Researcher: The target is a histidine phosphatase family protein from Acanthopleuribacteraceae, possibly a single domain of it: MRFMMLLMMAMGIWVQAGEVTLVYLVRHAEKVDSSDDAGLTEAGQARADKLATFFSRIPLAGVYATEYKRTQLTAAPVAKVAGQSVTVIGAREAGSLVKAVHAAKGKALFVAGHSNTVPQLIEMLGGPEVHIDHADYDNLFLLMIHDDRAVLQNFRFTP
The starting design is a 92-residue minibinder: MKTKKEYFKEFLDYAFGYGLVVRAIVSTDPDDEKELKKLRKKAKELGDIIKKLAKLAGISEEEAKEYKIFIINIVFLFENDEEAYEVVKKEL

The two are predicted to dock like this:
Amino acid sequence: MRFMMLLMMAMGIWVQAGEVTLVYLVRHAEKVDSSDDAGLTEAGQARADKLATFFSRIPLAGVYATEYKRTQLTAAPVAKVAGQSVTVIGAREAGSLVKAVHAAKGKALFVAGHSNTVPQLIEMLGGPEVHIDHADYDNLFLLMIHDDRAVLQNFRFTP
Amino acid sequence: MKTKKEYFKEFLDYAFGYGLVVRAIVSTDPDDEKELKKLRKKAKELGDIIKKLAKLAGISEEEAKEYKIFIINIVFLFENDEEAYEVVKKEL
């Protein structure tokens, strides 16, 4: 019966084959002040550079940030090593980012967001409920999406 | 004494309200910690009610999660909340 199982698997594989979509999500790195156009601290710049080193070995099909300077500055070193430009999707336009993830089926994306947007994006994509504390910049989330299932890993990322 | 169908309608209504709160959270200034704390508290309260209504309606935890995710995405898909709610009501 092994032969018949292999034959059935071979015929069924291309009907059922869904690719795994990888979504890496971070909160923006440490910012200098509470202004809307705040840049990154020296520690924040170091974090962004370390993220770029991490992603230098990971092919990315897209790099996303919000309209806030701090998210774009966090994403820019990653985009550079990936050979991508930073694509801006407004913080309140979470639905547009969900569409971009579904369009990138089988590929890997990087998202720099905020303590209020990253957890909601994870939930909207089928992931678990998570919380990012105001002082916590050390989460590197990986959401692995296959068909209608999503699994979350959190790689604590201390530069 | 409510029927399972009546509890399912309440479940959909509360899940829709949860989706509106999620939209409010992502639309709030990321630095407005006071407002975000208030909104997250409301989201948690709605989430707890949704879980109870799902049980009373006889739907599994997995089905309830699927409905909630669907409804949140419908809220973001439509700019008009009445149009979004009409789509959600088709699940009745």
What does the site look like?

Modeller: The target offers a polar pocket around Arg27, His28, Arg70 and His114, next to Ser115 and Asn116. Nearby lie a helical surface carrying Gln120, Glu123 and Met124, and a loop carrying Glu129. The binder meets them with its helices and the loop after helix 1. Every structure and binding outcome here is a prediction, and none is a measurement.

Researcher: In that binder loop, Asp31 forms salt bridges with the target's Lys31 and Arg70 but sits near the like-charged Asp36. What does Asp31Gln do?

Modeller: Predicted binding is much weaker. The binder takes a different pose, and Gln31 has no steady target contact. The salt bridges probably outweigh the repulsion.

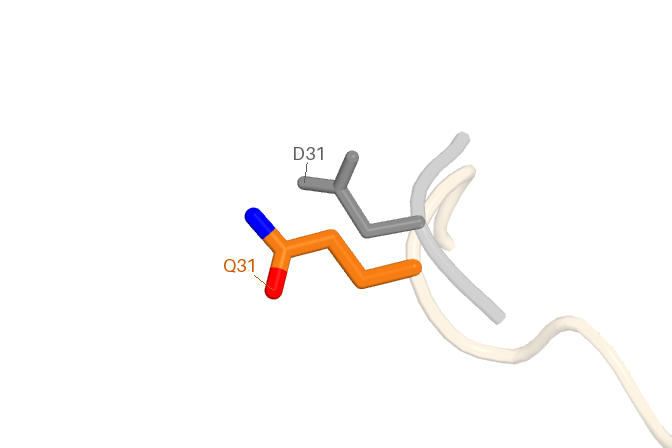
Asp31Gln, with no target residue near enough to draw; close-ups show old side chains in gray, new ones in orange and target residues in blue. These views use one predicted model apiece and draw its polar contacts as dashes; the text counts only contacts that most of the models share.

Researcher: Leu77, on binder helix 3, only grazes the target's Lys99. How about Leu77Glu?

Modeller: Computed binding goes up, making this the best design so far. Glu77 has no lasting contact with the target, so the contacts leave the gain unexplained.

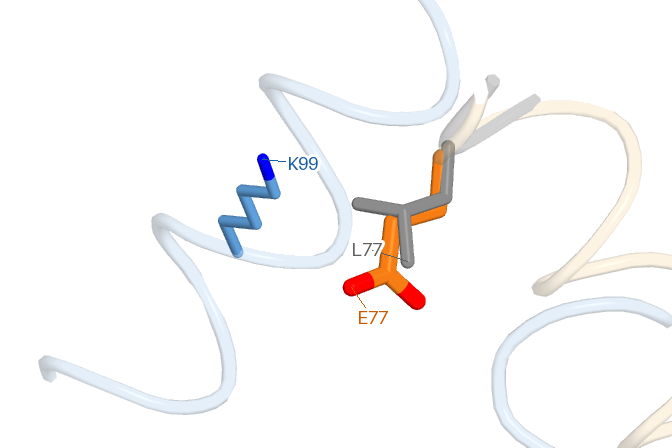
Leu77Glu with the target's Lys99.

Researcher: With Glu77 kept, the next candidate has Val26Ser. That helix 1 valine rests against the target's Thr117 and Gln120.

Modeller: Computed binding drops sharply. Ser26 merely brushes these and neighbouring residues, and the binder's Phe76 loses contact with the target's Gly95. Serine is probably too small and polar to fill valine's space.

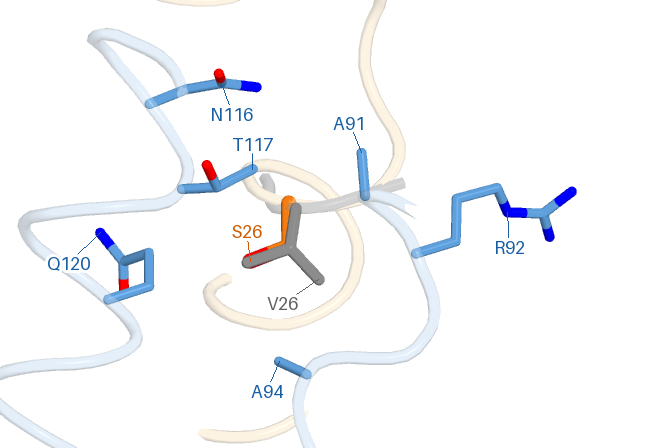
Val26Ser with target residues including Arg92, Thr117 and Gln120.

Researcher: Lys65, on helix 3, hydrogen-bonds to the backbone of the target's Gly126. What happens with Lys65Thr?

Modeller: The result is far weaker predicted binding. The pose changes, leaving Thr65 against the target's Phe54. Threonine likely lacks the reach to keep lysine's hydrogen bond.

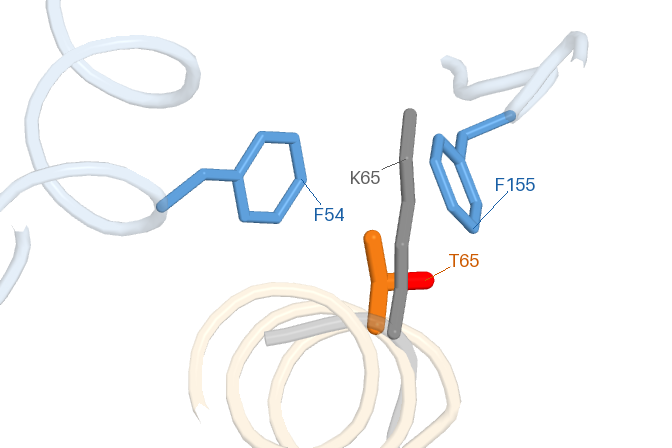
Lys65Thr with the target's Phe54 and Phe155.

Researcher: The binder loop's Asp29 lies near another negative charge, the target's Asp36. And Asp29Trp?

Modeller: Computed binding goes down a long way. The binder docks differently, with Trp29 just skimming the target's Arg149. The repulsion is gone, but a bulky ring may not suit this loop.

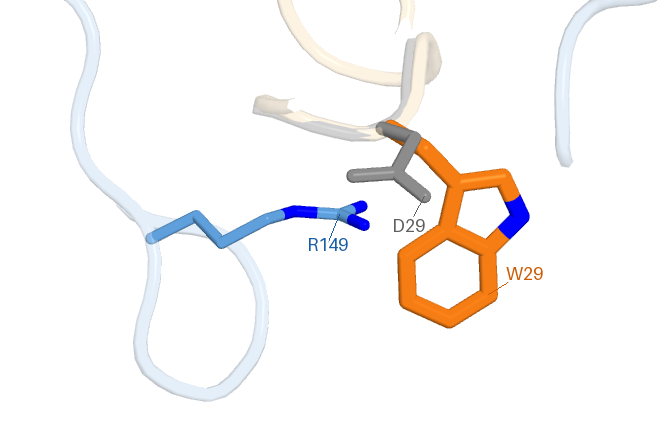
Asp29Trp with the target's Arg149.

Researcher: Tyr18, on helix 1, lies against the target's Glu123 and hydrogen-bonds to it. How does Tyr18Glu fare?

Modeller: Predicted binding weakens greatly. Glu18 finds no steady partner, the binder's Lys68 loses its salt bridge to Glu123, and its Ile25 stops packing against the target's Asn116 and Gln120. The added negative charge is probably repelled by Glu123 and Glu129.

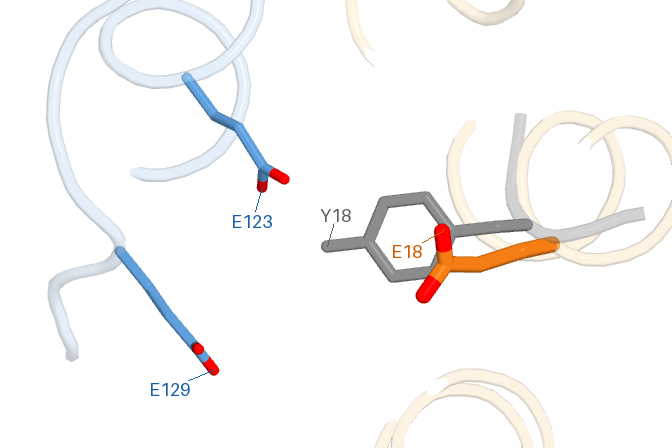
Tyr18Glu with the target's Glu123 and Glu129.

Researcher: One candidate combines Val22Asn and Phe76Leu. Val22, on helix 1, touches the target's Gln120, while Phe76, on helix 3, covers its Ala94, Gly95 and Met124.

Modeller: Together they bring computed binding down steeply. Asn22 stays against Gln120 and adds a hydrogen bond to it, but Leu76 reaches only Met124. Elsewhere, the binder's Tyr18 gains a hydrogen bond to Glu129, and Ile25 loses its packing against Asn116. Lost nonpolar contact may outweigh the new bonds, though neither mutation can be blamed alone.

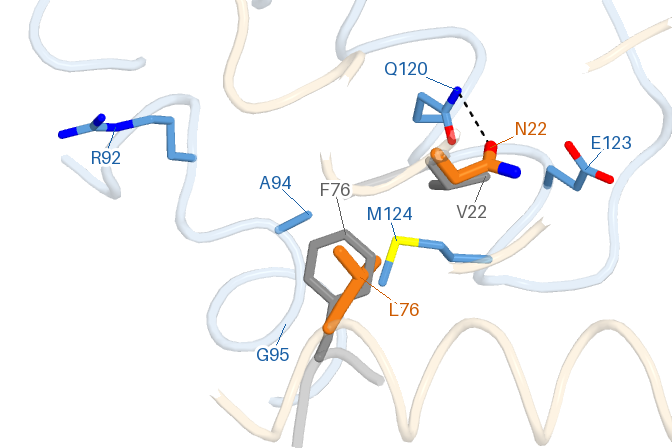
Val22Asn and Phe76Leu with target residues including Ala94, Gly95, Gln120 and Met124.

Researcher: What about Pro30Glu with Arg40Tyr? The loop's Pro30 sits against the target's Tyr68 and His114. Arg40, on helix 2, touches the target's His131 and hydrogen-bonds to its Ser115 backbone.

Modeller: Predicted binding is stronger, and both mutations enter the best design so far. Glu30 forms salt bridges with the target's Arg27 and Arg70, and hydrogen bonds with His28, His114 and Ser115. Tyr40 keeps only the His131 contact. The binder's Asp31 gives up Arg70, moves away from Asp36 and gains a hydrogen bond to the target's His134. A carboxylate plausibly suits a pocket so rich in positive charge and hydrogen-bond donors, but this candidate cannot divide the credit between the mutations.

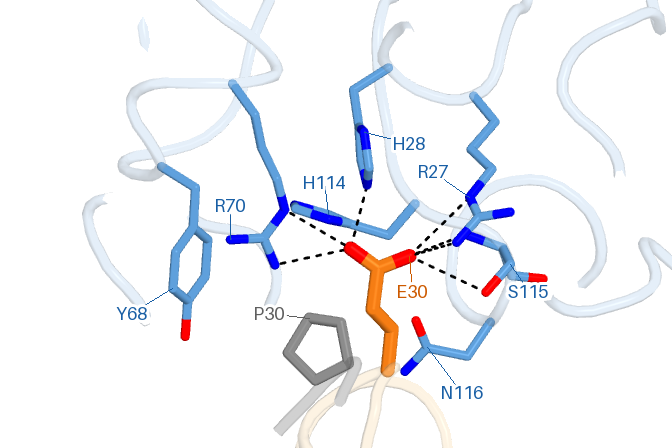
Pro30Glu with target residues including Arg27, His28, Arg70, His114 and Ser115.

Researcher: On that new background, helix 3's Ile72 leans on the target's Met124. Does Ile72Leu matter?

Modeller: Computed binding is about the same, so isoleucine stays. Leu72 touches the target's Glu123 as well as Met124, and the binder's Asn73 also packs against Met124. Either similarly sized nonpolar side chain seems adequate.

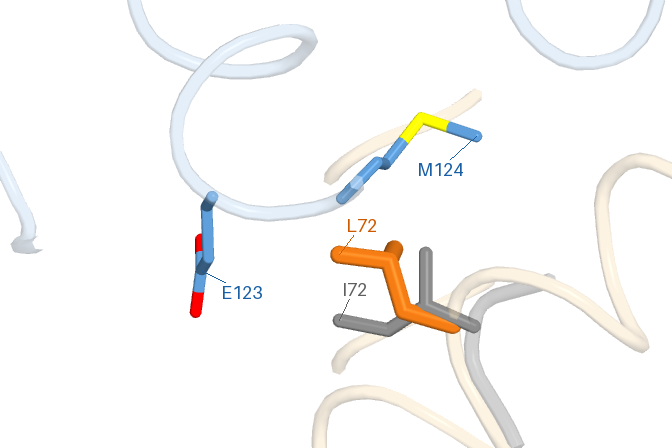
Ile72Leu with the target's Glu123 and Met124.

Researcher: Glu30 holds those salt bridges and hydrogen bonds in the pocket. What comes of Glu30Ile?

Modeller: Predicted binding is far weaker, and no reliable pose emerges, so there are no new contacts to interpret. Isoleucine presumably cannot satisfy the pocket's charged and polar groups.

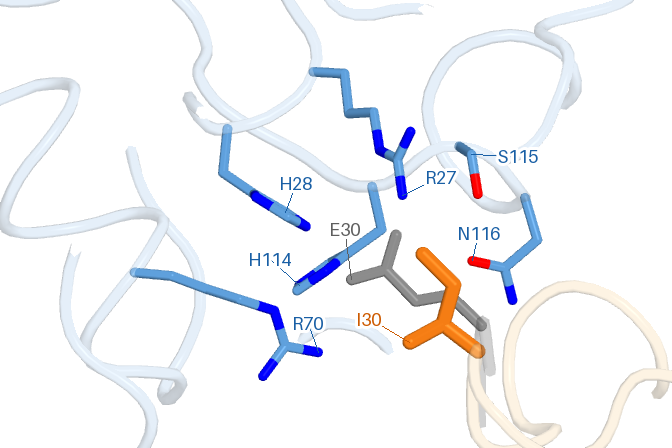
Glu30Ile with target residues including Arg27, His28, Arg70 and His114.

Researcher: And Glu30Leu with Lys68Arg? Glu30 occupies the pocket, while Lys68, on helix 3, pairs with the target's Glu123 and Glu129.

Modeller: Computed binding falls heavily. In a different pose, Leu30 meets the target's Arg149 and Arg68 meets its Phe155. Given the isoleucine result, losing the carboxylate could be enough, so the effect of Lys68Arg remains unknown.

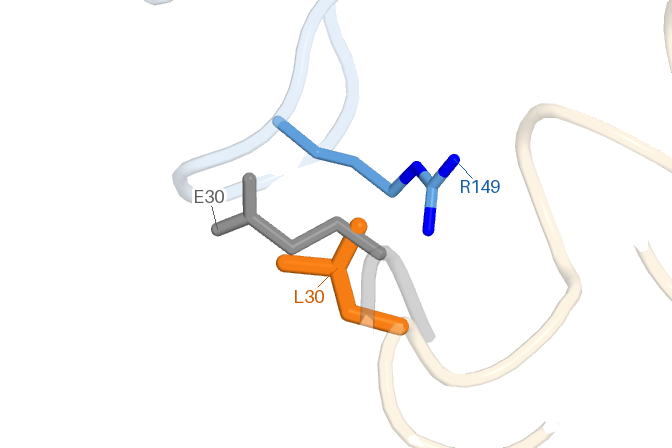
Glu30Leu with the target's Arg149.

Researcher: The loop's Thr28 hydrogen-bonds through its backbone to the target's Asn116. What does Thr28Val change?

Modeller: Predicted binding hardly moves, and threonine is retained. Val28 makes the same backbone bond, which suggests that threonine's hydroxyl contributes little.

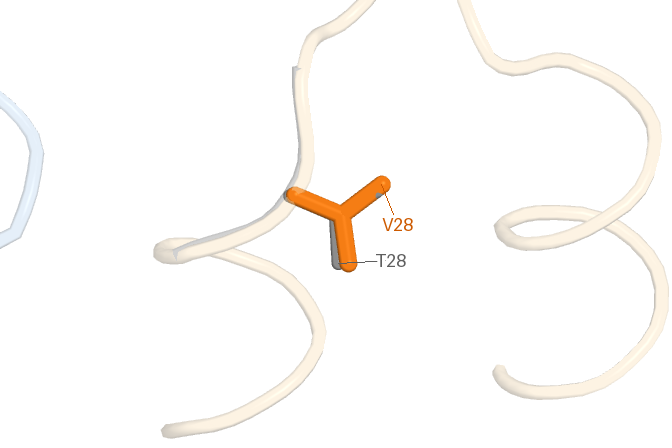
Thr28Val, with no target residue close enough to show.

Researcher: Glu30Asp keeps the charge that pairs with the target's Arg27 and Arg70, on a shorter side chain. How does it do?

Modeller: It gives much weaker predicted binding. The pose shifts and Asp30 pairs with the target's Arg149 instead. The binder also loses Ser27's contact with Arg92 and Asp31's bond to His134. Charge alone seems insufficient: glutamate's extra methylene probably lets the carboxylate reach its pocket partners.

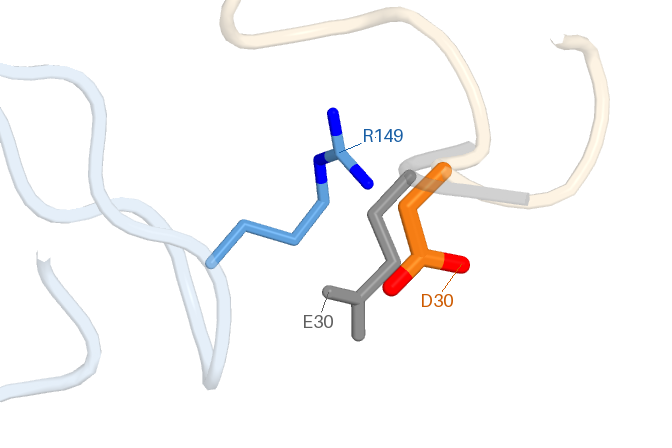
Glu30Asp with the target's Arg149.

Researcher: Tyr18 still touches and hydrogen-bonds to the target's Glu123. What about Tyr18Arg?

Modeller: Computed binding goes up, and this becomes the best design so far. Arg18 forms salt bridges with the target's Glu123 and Glu129. On helix 3, Ile69 and Asn73 gain packing against Met124, and Ile72 against Glu123. Charge complementarity is the likely reason, since at this position the predictions prefer positive arginine to neutral tyrosine, and tyrosine to negative glutamate.

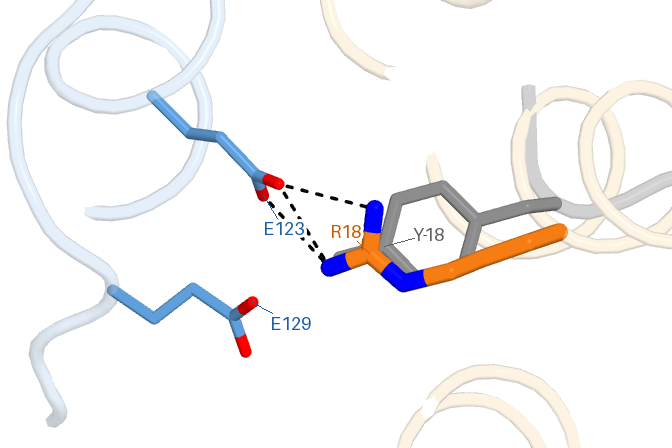
Tyr18Arg with the target's Glu123 and Glu129.

Researcher: With Arg18 in place, Asn73 rests on the target's Met124 and hydrogen-bonds to its backbone. What does Asn73Gly do?

Modeller: Computed binding goes down sharply, with no dependable pose. Glycine has no side chain to make those contacts and may also destabilize helix 3.

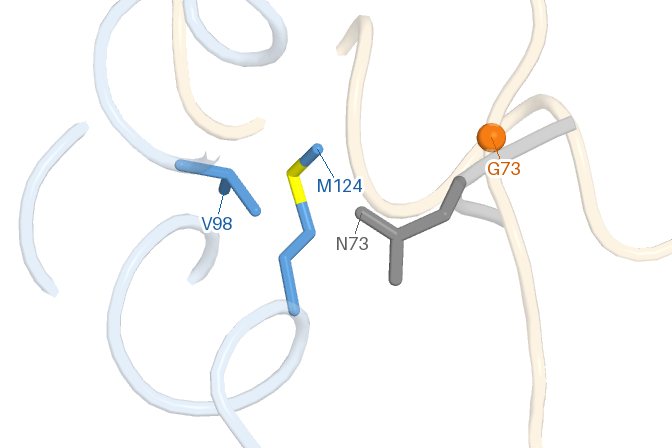
Asn73Gly with the target's Val98 and Met124.

Researcher: Which design is best overall?

Modeller: The one carrying Tyr18Arg, Pro30Glu, Arg40Tyr and Leu77Glu. Its predicted binding is far stronger than the starting design's, and its interface is modelled with confidence. Its sequence is: MKTKKEYFKEFLDYAFGRGLVVRAIVSTDEDDEKELKKLYKKAKELGDIIKKLAKLAGISEEEAKEYKIFIINIVFEFENDEEAYEVVKKEL

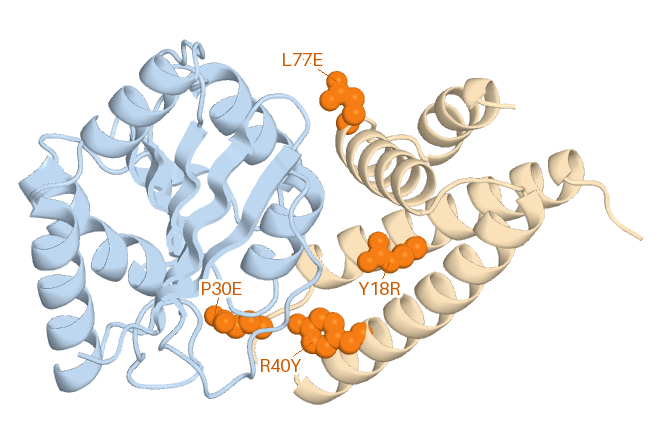
The whole final complex, with the target in pale blue, the binder in pale orange and side chains that differ from the start as orange spheres.

Researcher: So what does this target want from a binder?

Modeller: The predictions favor glutamate at binder position 30, reaching the target's Arg27, Arg70 and pocket histidines, with Asp31 beside it pairing with the target's Lys31. They favor positive charge facing the target's Glu123 and Glu129, supplied by Arg18 and Lys68, and side chains that can hydrogen-bond to the target's backbone, as Lys65 and Asn73 do.

Nonpolar packing completes the modelled interface: Val26 against the target's Gln120, isoleucine or leucine at 72 against Met124, and probably Val22 and Phe76, though these change only as a pair. Position 28 accepts threonine or valine. Glu77 is favored for unclear reasons, and Tyr40's own contribution is unresolved.

The predictions argue against negative charge at 18, aspartate or isoleucine in place of Glu30, glutamine at 31, tryptophan at 29, and shrinking the side chains at 26, 65 or 73.